# Editing a minibinder against a Gordonia EthD family reductase

The target was an EthD family reductase from an unclassified Gordonia.

Target sequence: MTYRITVLYGHPADPAAFDAYYQGTHAPIALKIPDLQGVEIQRLDPDAEGNTPPFYQIATLSFASAEAMGAALATPEGQAALADVPNFADGGATVVTGTVVTAL

Starting minibinder: DQKSKRKKFVDMFFQILYAILYGVFAEDGEEDSEDYQEMAEELEDMEEEFLEDEDMSKEELQAKMQEAFKEFMAALKKFIEEKKKKQ

A model of the two together, with the target as the first chain:
């Protein structure tokens, strides 16, 4: 059963700096996490009324199971990715996790 | 400011550990078991220790959190293996 960790990044003080660091430094580190089944990075748009969305960017990482995610994050590569988040996420990083539920 | 960032990092780290614990136990419908509760309490105790030591350097915090993550995963894996032997 696919298990996901989703990181919701708050709006940074300098979006251009966030984007440059994420693309140039953080993403290469995160892609070294072993046994990743998928990575999706989503930039959020304003709503139909032009309101700023509640988060700036969403990253979703998929694993085969909660245990597989734990094992992958326990590696030096996984720990390096977690430790890097404070270096760029000055708007905050909210983490949620869960099992991918088949649509009914 | 740096204390706030440290607290957020510690919270994120343990939130991930809690999620792994829940996900493993919920697969078998045991998220209400005494074993789950005991391991969750161990995580809570560990988190409190990290939050109390606000003078820890960034490098020391990272190293200790890495070790804590590994030790917890080892304990969880051992529990899973012992449970499979009883089945």
């Amino acid at each position: 059963m696919t298990y996901r960790i989703t990181v919701l990044y708050g709006h940074p003080a300098d979006p251009a700096a966030f984007d440059a660091y994420y693309q140039g430094t953080h993403a290469p580190i995160a892609l070294k996490i072993p046994d990743l089944q998928g990575v999706e990075i989503q930039r959020l748009d304003p709503d139909a009324e032009g309101n700023t969305p509640p988060f700036y960017q969403i990253a979703t990482l998929s694993f085969a199971s909660a245990e597989a995610m734990g094992a992958a994050l326990a590696t030096p590569e996984g720990q390096a990715a977690l430790a890097d988040v404070p270096n760029f996420a000055d708007g905050g990083a909210t983490v949620v996790t869960g099992t991918v539920v088949t649509a009914l | 400011d740096q204390k706030s960032k440290r607290k957020k990092f510690v919270d994120m780290f343990f939130q991930i550990l809690y999620a792994i614990l829940y996900g493993v136990f919920a697969e078998d419908g045991e998220e209400d078991s005494e074993d789950y509760q005991e391991m969750a309490e161990e995580l809570e105790d560990m988190e409190e220790e990290f939050l109390e030591d606000e003078d820890m350097s960034k490098e020391e915090l990272q190293a200790k959190m890495q070790e804590a993550f590994k030790e917890f995963m080892a304990a969880l894996k051992k529990f899973i293996e012992e449970k499979k032997k009883k089945q």

All structures and binding outcomes described here were computed, not measured.

## Lysine in place of Ala19

The predicted outcome of this edit to the binder's first helix was a loss of binding. Alanine had packed against target Thr97 and formed a backbone hydrogen bond to target Tyr3. Lysine kept the packing but lost the bond, perhaps because its long chain hindered a close approach. The starting sequence remained the working design.

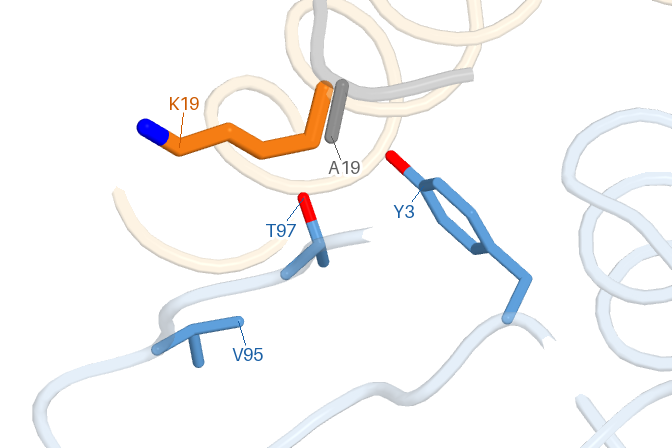
Lysine in place of Ala19 near target Tyr3, Val95 and Thr97, with the old side chain gray, the new one orange and target residues blue. Throughout, dashed lines are the polar contacts of just the one model drawn; only those that persist from model to model count as bonds in the text.

## Tyrosine in place of Phe69, leucine in place of Ile80

This mutant carried both edits in the binder's third helix, and they diminished predicted binding. Phenylalanine had rested on target Gly70, Leu73, Ala74 and Gln79. Tyrosine hydrogen-bonded to the Gly70 backbone but lost Gln79, while leucine, like isoleucine, only grazed target Glu67. The hydroxyl may have suited this largely nonpolar patch poorly, although neither edit was tested alone. Both were discarded.

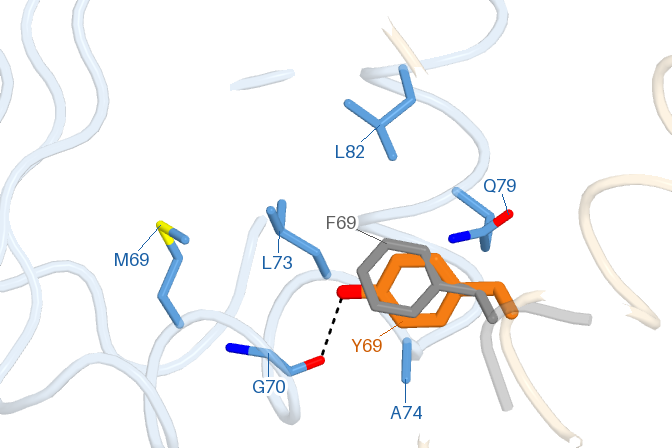
Tyrosine in place of Phe69, with target Gly70, Leu73, Ala74 and Gln79.

## Valine in place of both Phe13 and Ile20

The computed effect of these first-helix edits was strongly favorable. Phe13 had packed against target Leu82, which valine scarcely reached, and binder Met12 picked up that contact. Val20 kept isoleucine's contact with target Gly70 but gave up Met69. Smaller side chains may have let the helix settle more comfortably, but the contacts did not explain the gain or show which edit mattered. This mutant became the working design.

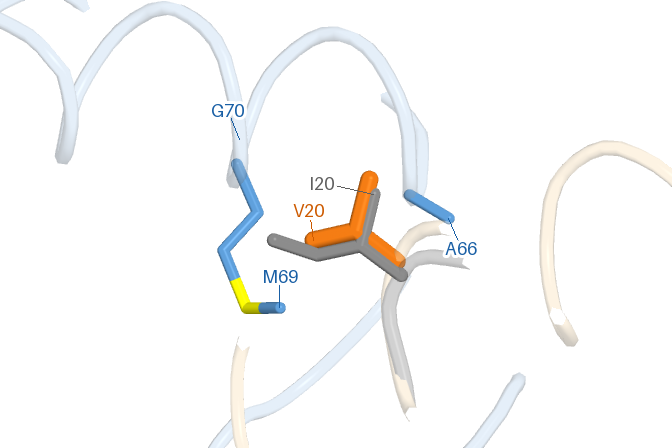
Valine in place of Ile20, with target Ala66, Met69 and Gly70.

## Glutamine in place of Lys58

For this third-helix edit, the predicted verdict was neutral. Lysine's hydrogen bond to target Asn87 disappeared, glutamine only brushed target Ala83, and binder Gln66 gained contact with target Pro76. The hydrogen bond therefore seemed dispensable. The working design was unchanged.

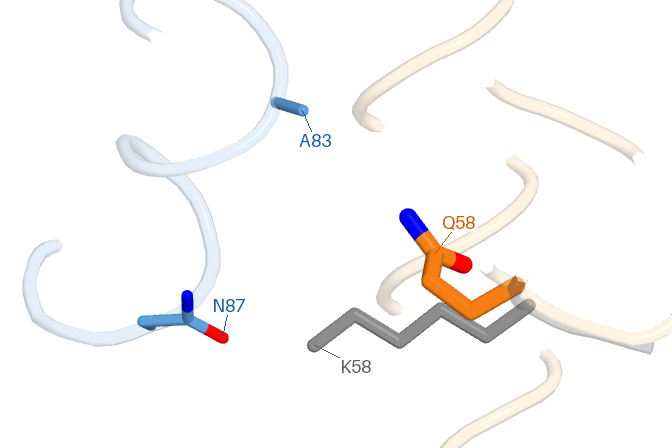
Glutamine in place of Lys58, with target Ala83 and Asn87.

## Methionine in place of Phe9, phenylalanine in place of Ile80

With these edits, modelled binding was far worse than in the working design. In the first helix, Phe9 had covered target Leu82, Ala83 and Pro86, whereas methionine reached only Ala83. Phe80 lost isoleucine's contact with target Glu67, and binder Phe69 lost target Gln79. Thinner packing plausibly contributed, but either edit could have been responsible. Neither was kept.

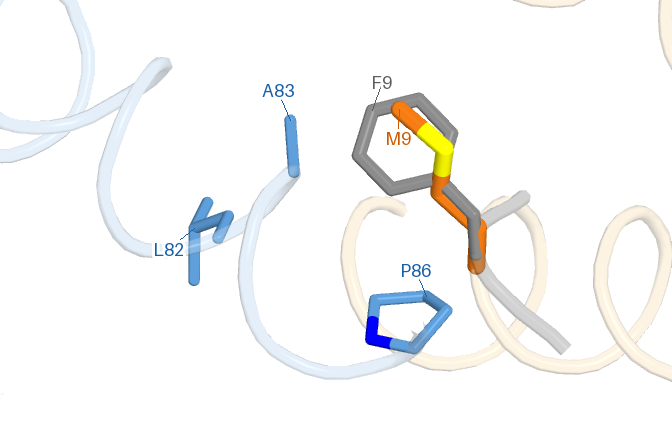
Methionine in place of Phe9, with target Leu82, Ala83 and Pro86.

## Phenylalanine in place of Met12, asparagine in place of Val24

These first-helix edits were predicted to disfavor complex formation strongly. Phenylalanine retained methionine's contacts with target Leu82, Val85 and Val95 and added Ala93. Asparagine traded valine's packing on target Glu67 for glancing contacts with Ala66 and Glu67.

Elsewhere, binder Ile16 reached target Val95 and binder Lys70 reached target Ala74, but binder Phe9 lost target Leu82 and binder Phe69 lost target Gly70. The rigid ring or the polar amide may have shifted the binder. Both edits were dropped.

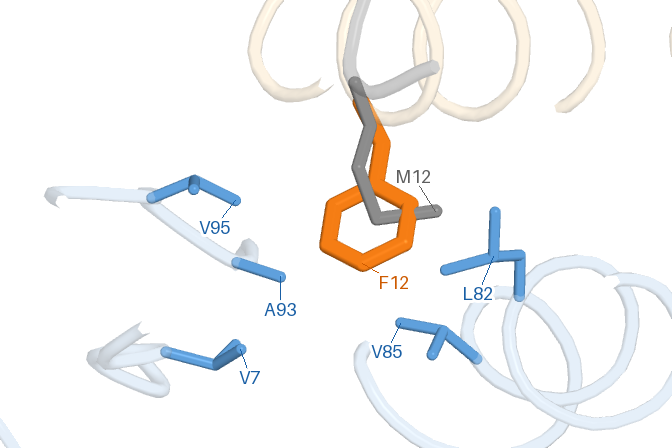
Phenylalanine in place of Met12, with target Leu82, Val85, Ala93 and Val95.

## Proline in place of Val20, glutamate in place of Phe69

The outcome for this mutant was a large predicted loss. Proline moved the position 20 contact from target Gly70 to Ala66. Glutamate hydrogen-bonded to target Gln79 and the Ala74 backbone but abandoned the ring's packing on Gly70 and Leu73. New contacts formed along the binder's first helix, yet others vanished, including the bond from Ala19 to target Tyr3. Proline can distort a helix and burying a charge is costly, so both edits were plausible causes. Neither was retained.

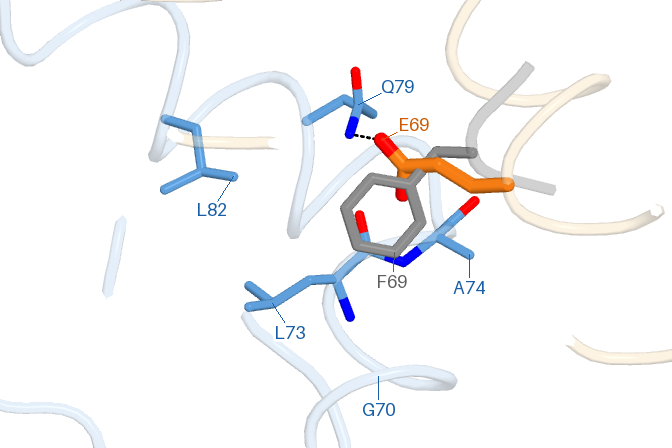
Glutamate in place of Phe69, with target Gly70, Leu73, Ala74 and Gln79.

## Tryptophan in place of Lys70

This edit to the binder's third helix left predicted binding essentially unaffected. Tryptophan packed against target Ala74, which lysine had scarcely touched. The added contact was probably too peripheral to matter, and lysine stayed.

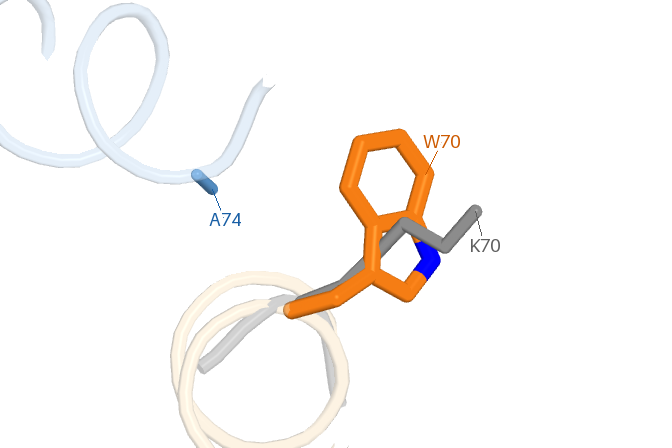
Tryptophan in place of Lys70, with target Ala74.

## Glutamate in place of Ala19

The computed effect of this edit was unfavorable. Glutamate packed against and hydrogen-bonded to target Thr97, but the backbone bond to target Tyr3 was lost. Despite new packing by binder Ile16 and Gln66, binder Val20, Val24 and Lys58 also lost contacts. Long side chains of either charge had now fared worse here, suggesting a need for a small residue. Alanine was retained.

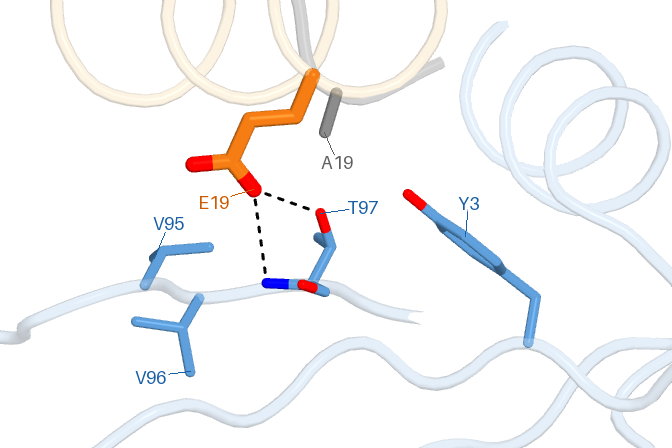
Glutamate in place of Ala19, with target Tyr3, Val95 and Thr97.

## Phenylalanine in place of Lys58

For this edit, the predicted verdict was favorable. The ring packed on target Ala83, and binder Lys5 took over hydrogen bonding to target Asn87. Binder Gln66 also reached target Pro76, but it had done so in the glutamine mutant without benefit. Nonpolar cover for Ala83, perhaps helped by the new bond, was the likelier explanation. This mutant became the working design.

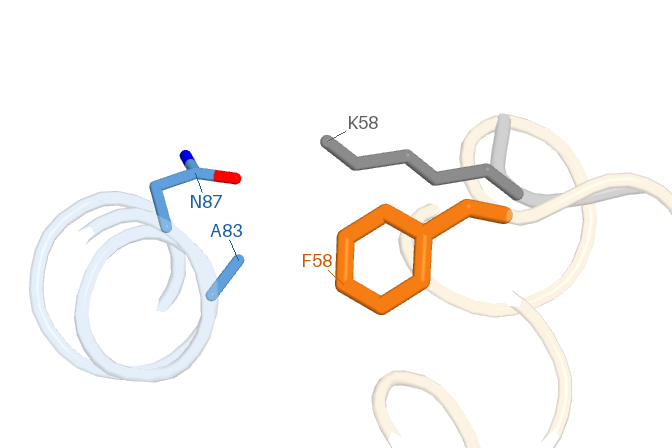
Phenylalanine in place of Lys58, with target Ala83 and Asn87.

## Leucine in place of Phe9, alanine in place of Leu61

With these edits, the target was engaged in the model about as well as by the working design. Leucine preserved the ring's contacts with target Leu82 and Ala83, suggesting that aromaticity was unnecessary. Position 61, in the third helix, had no consistent target contact before or after, and binder Gln66 lost target Pro76. Neither edit was adopted.

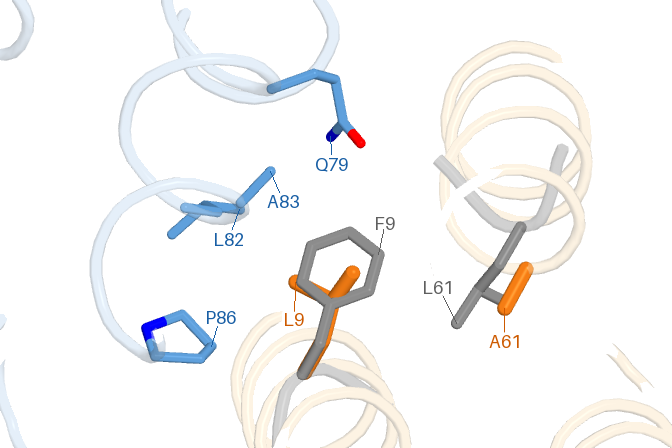
The mutant with leucine in place of Phe9 and alanine in place of Leu61, shown near target Leu82, Ala83 and Pro86.

## Glutamate in place of Ile16

This first-helix edit was predicted to disfavor complex formation strongly. Glutamate touched the same target residues as isoleucine, namely Ile5, Leu73 and Leu82, while binder Phe58 lost target Ala83. Those hydrophobic neighbors offered a carboxylate nothing to replace the water around it, which probably explained the penalty. Isoleucine stayed.

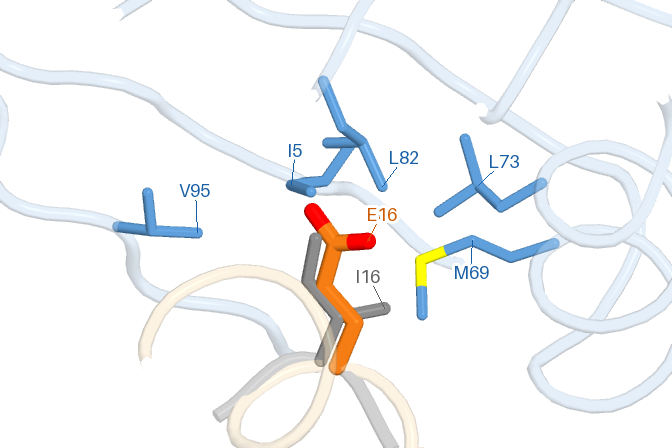
Glutamate in place of Ile16, with target Ile5, Leu73 and Leu82.

## Methionine in place of Lys8, valine in place of Ala74

The outcome of these binder edits was a predicted improvement. In the first helix, Lys8 had only skimmed target Ala89, whereas methionine packed against Val85, Pro86 and Ala89. Binder position 74, in the third helix, made no lasting target contact with either side chain, and binder Lys5 lost its bond to target Asn87. Methionine's broader nonpolar contact was the more plausible cause, though it was not isolated. Both edits entered the working design.

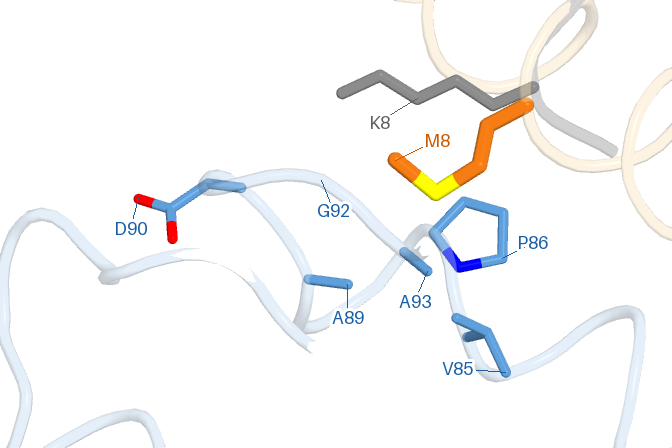
Methionine in place of Lys8, with target Val85, Pro86 and Ala89.

## Leucine in place of Phe9, threonine in place of Ser57

This pair left modelled binding about the same. Leucine kept target Leu82 but lost Ala83, while binder Phe58 gained target Pro86, possibly compensating. Neither residue at position 57, in a binder loop, held a contact with the target. The working design stood.

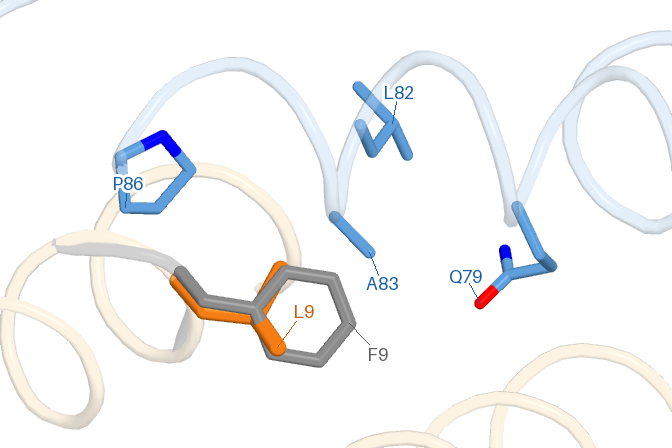
Leucine in place of Phe9, with target Leu82, Ala83 and Pro86.

## Arginine in place of Ser4

The computed effect of this edit was neutral. Near the start of the binder's first helix, neither side chain made a persistent target contact, so the added charge apparently found no partner. Serine stayed.

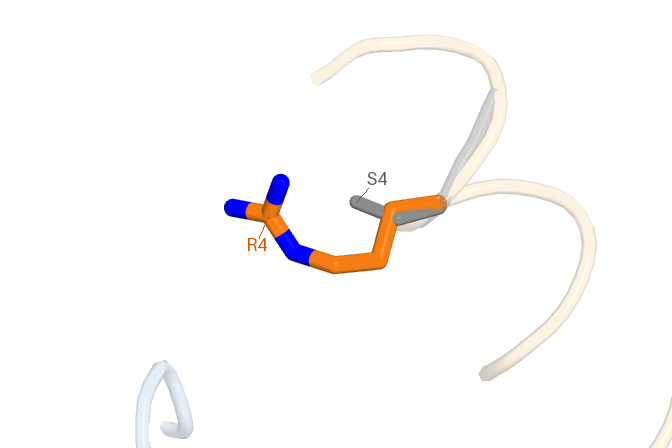
Arginine in place of Ser4, with no target residue close enough to be drawn.

## Valine in place of Ile80

For this edit, the predicted verdict was neutral. Shortening the side chain removed a faint contact with target Glu67, which had apparently contributed little. Isoleucine was retained.

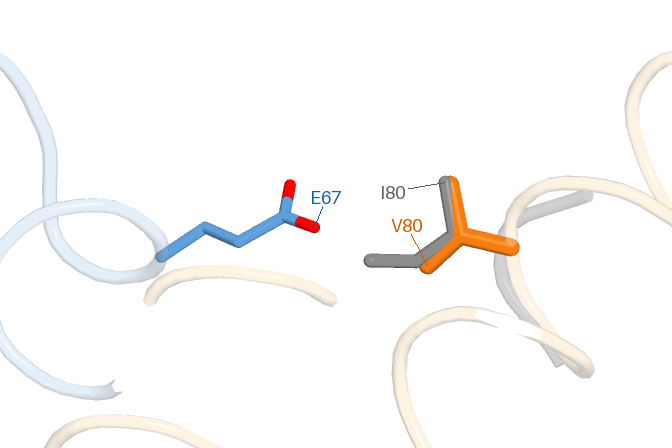
Valine in place of Ile80, with target Glu67.

## What the target wanted from a binder

The best design carried methionine in place of Lys8, valine in place of Phe13, Ile20 and Ala74, and phenylalanine in place of Lys58. Its interface was modelled confidently, and its predicted binding was far better than at the start.

Final sequence: DQKSKRKMFVDMVFQILYAVLYGVFAEDGEEDSEDYQEMAEELEDMEEEFLEDEDMSFEELQAKMQEAFKEFMVALKKFIEEKKKKQ

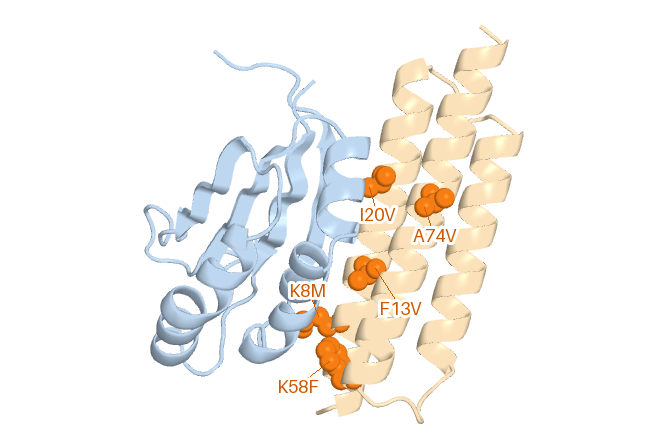
The final complex, with the target pale blue, the binder pale orange and side chains that differ from the start as orange spheres.

The predictions favored a largely nonpolar face built from the binder's first and third helices. Hydrophobic Ile16 sat among target Ile5, Leu73 and Leu82. Met8 and Met12 covered the area around target Val85, and position 9 accepted phenylalanine or leucine against target Leu82. Small residues suited the rest of that helix, with alanine at 19 beside the target's strands and valines at 13 and 20, favored as a pair. On the third helix, phenylalanine was preferred at 58, over target Ala83, and was retained at 69, over target Gly70, Leu73 and Ala74.

The predictions argued against glutamate at binder position 16 and long charged residues at 19. Less certainly, because these edits came in pairs, they disfavored polar groups at 24 and 69, proline at 20, methionine at 9 and phenylalanine at 12. Single edits at peripheral positions 4, 70 and 80 changed little. Overall, well-fitted nonpolar packing was favored over new side-chain hydrogen bonds.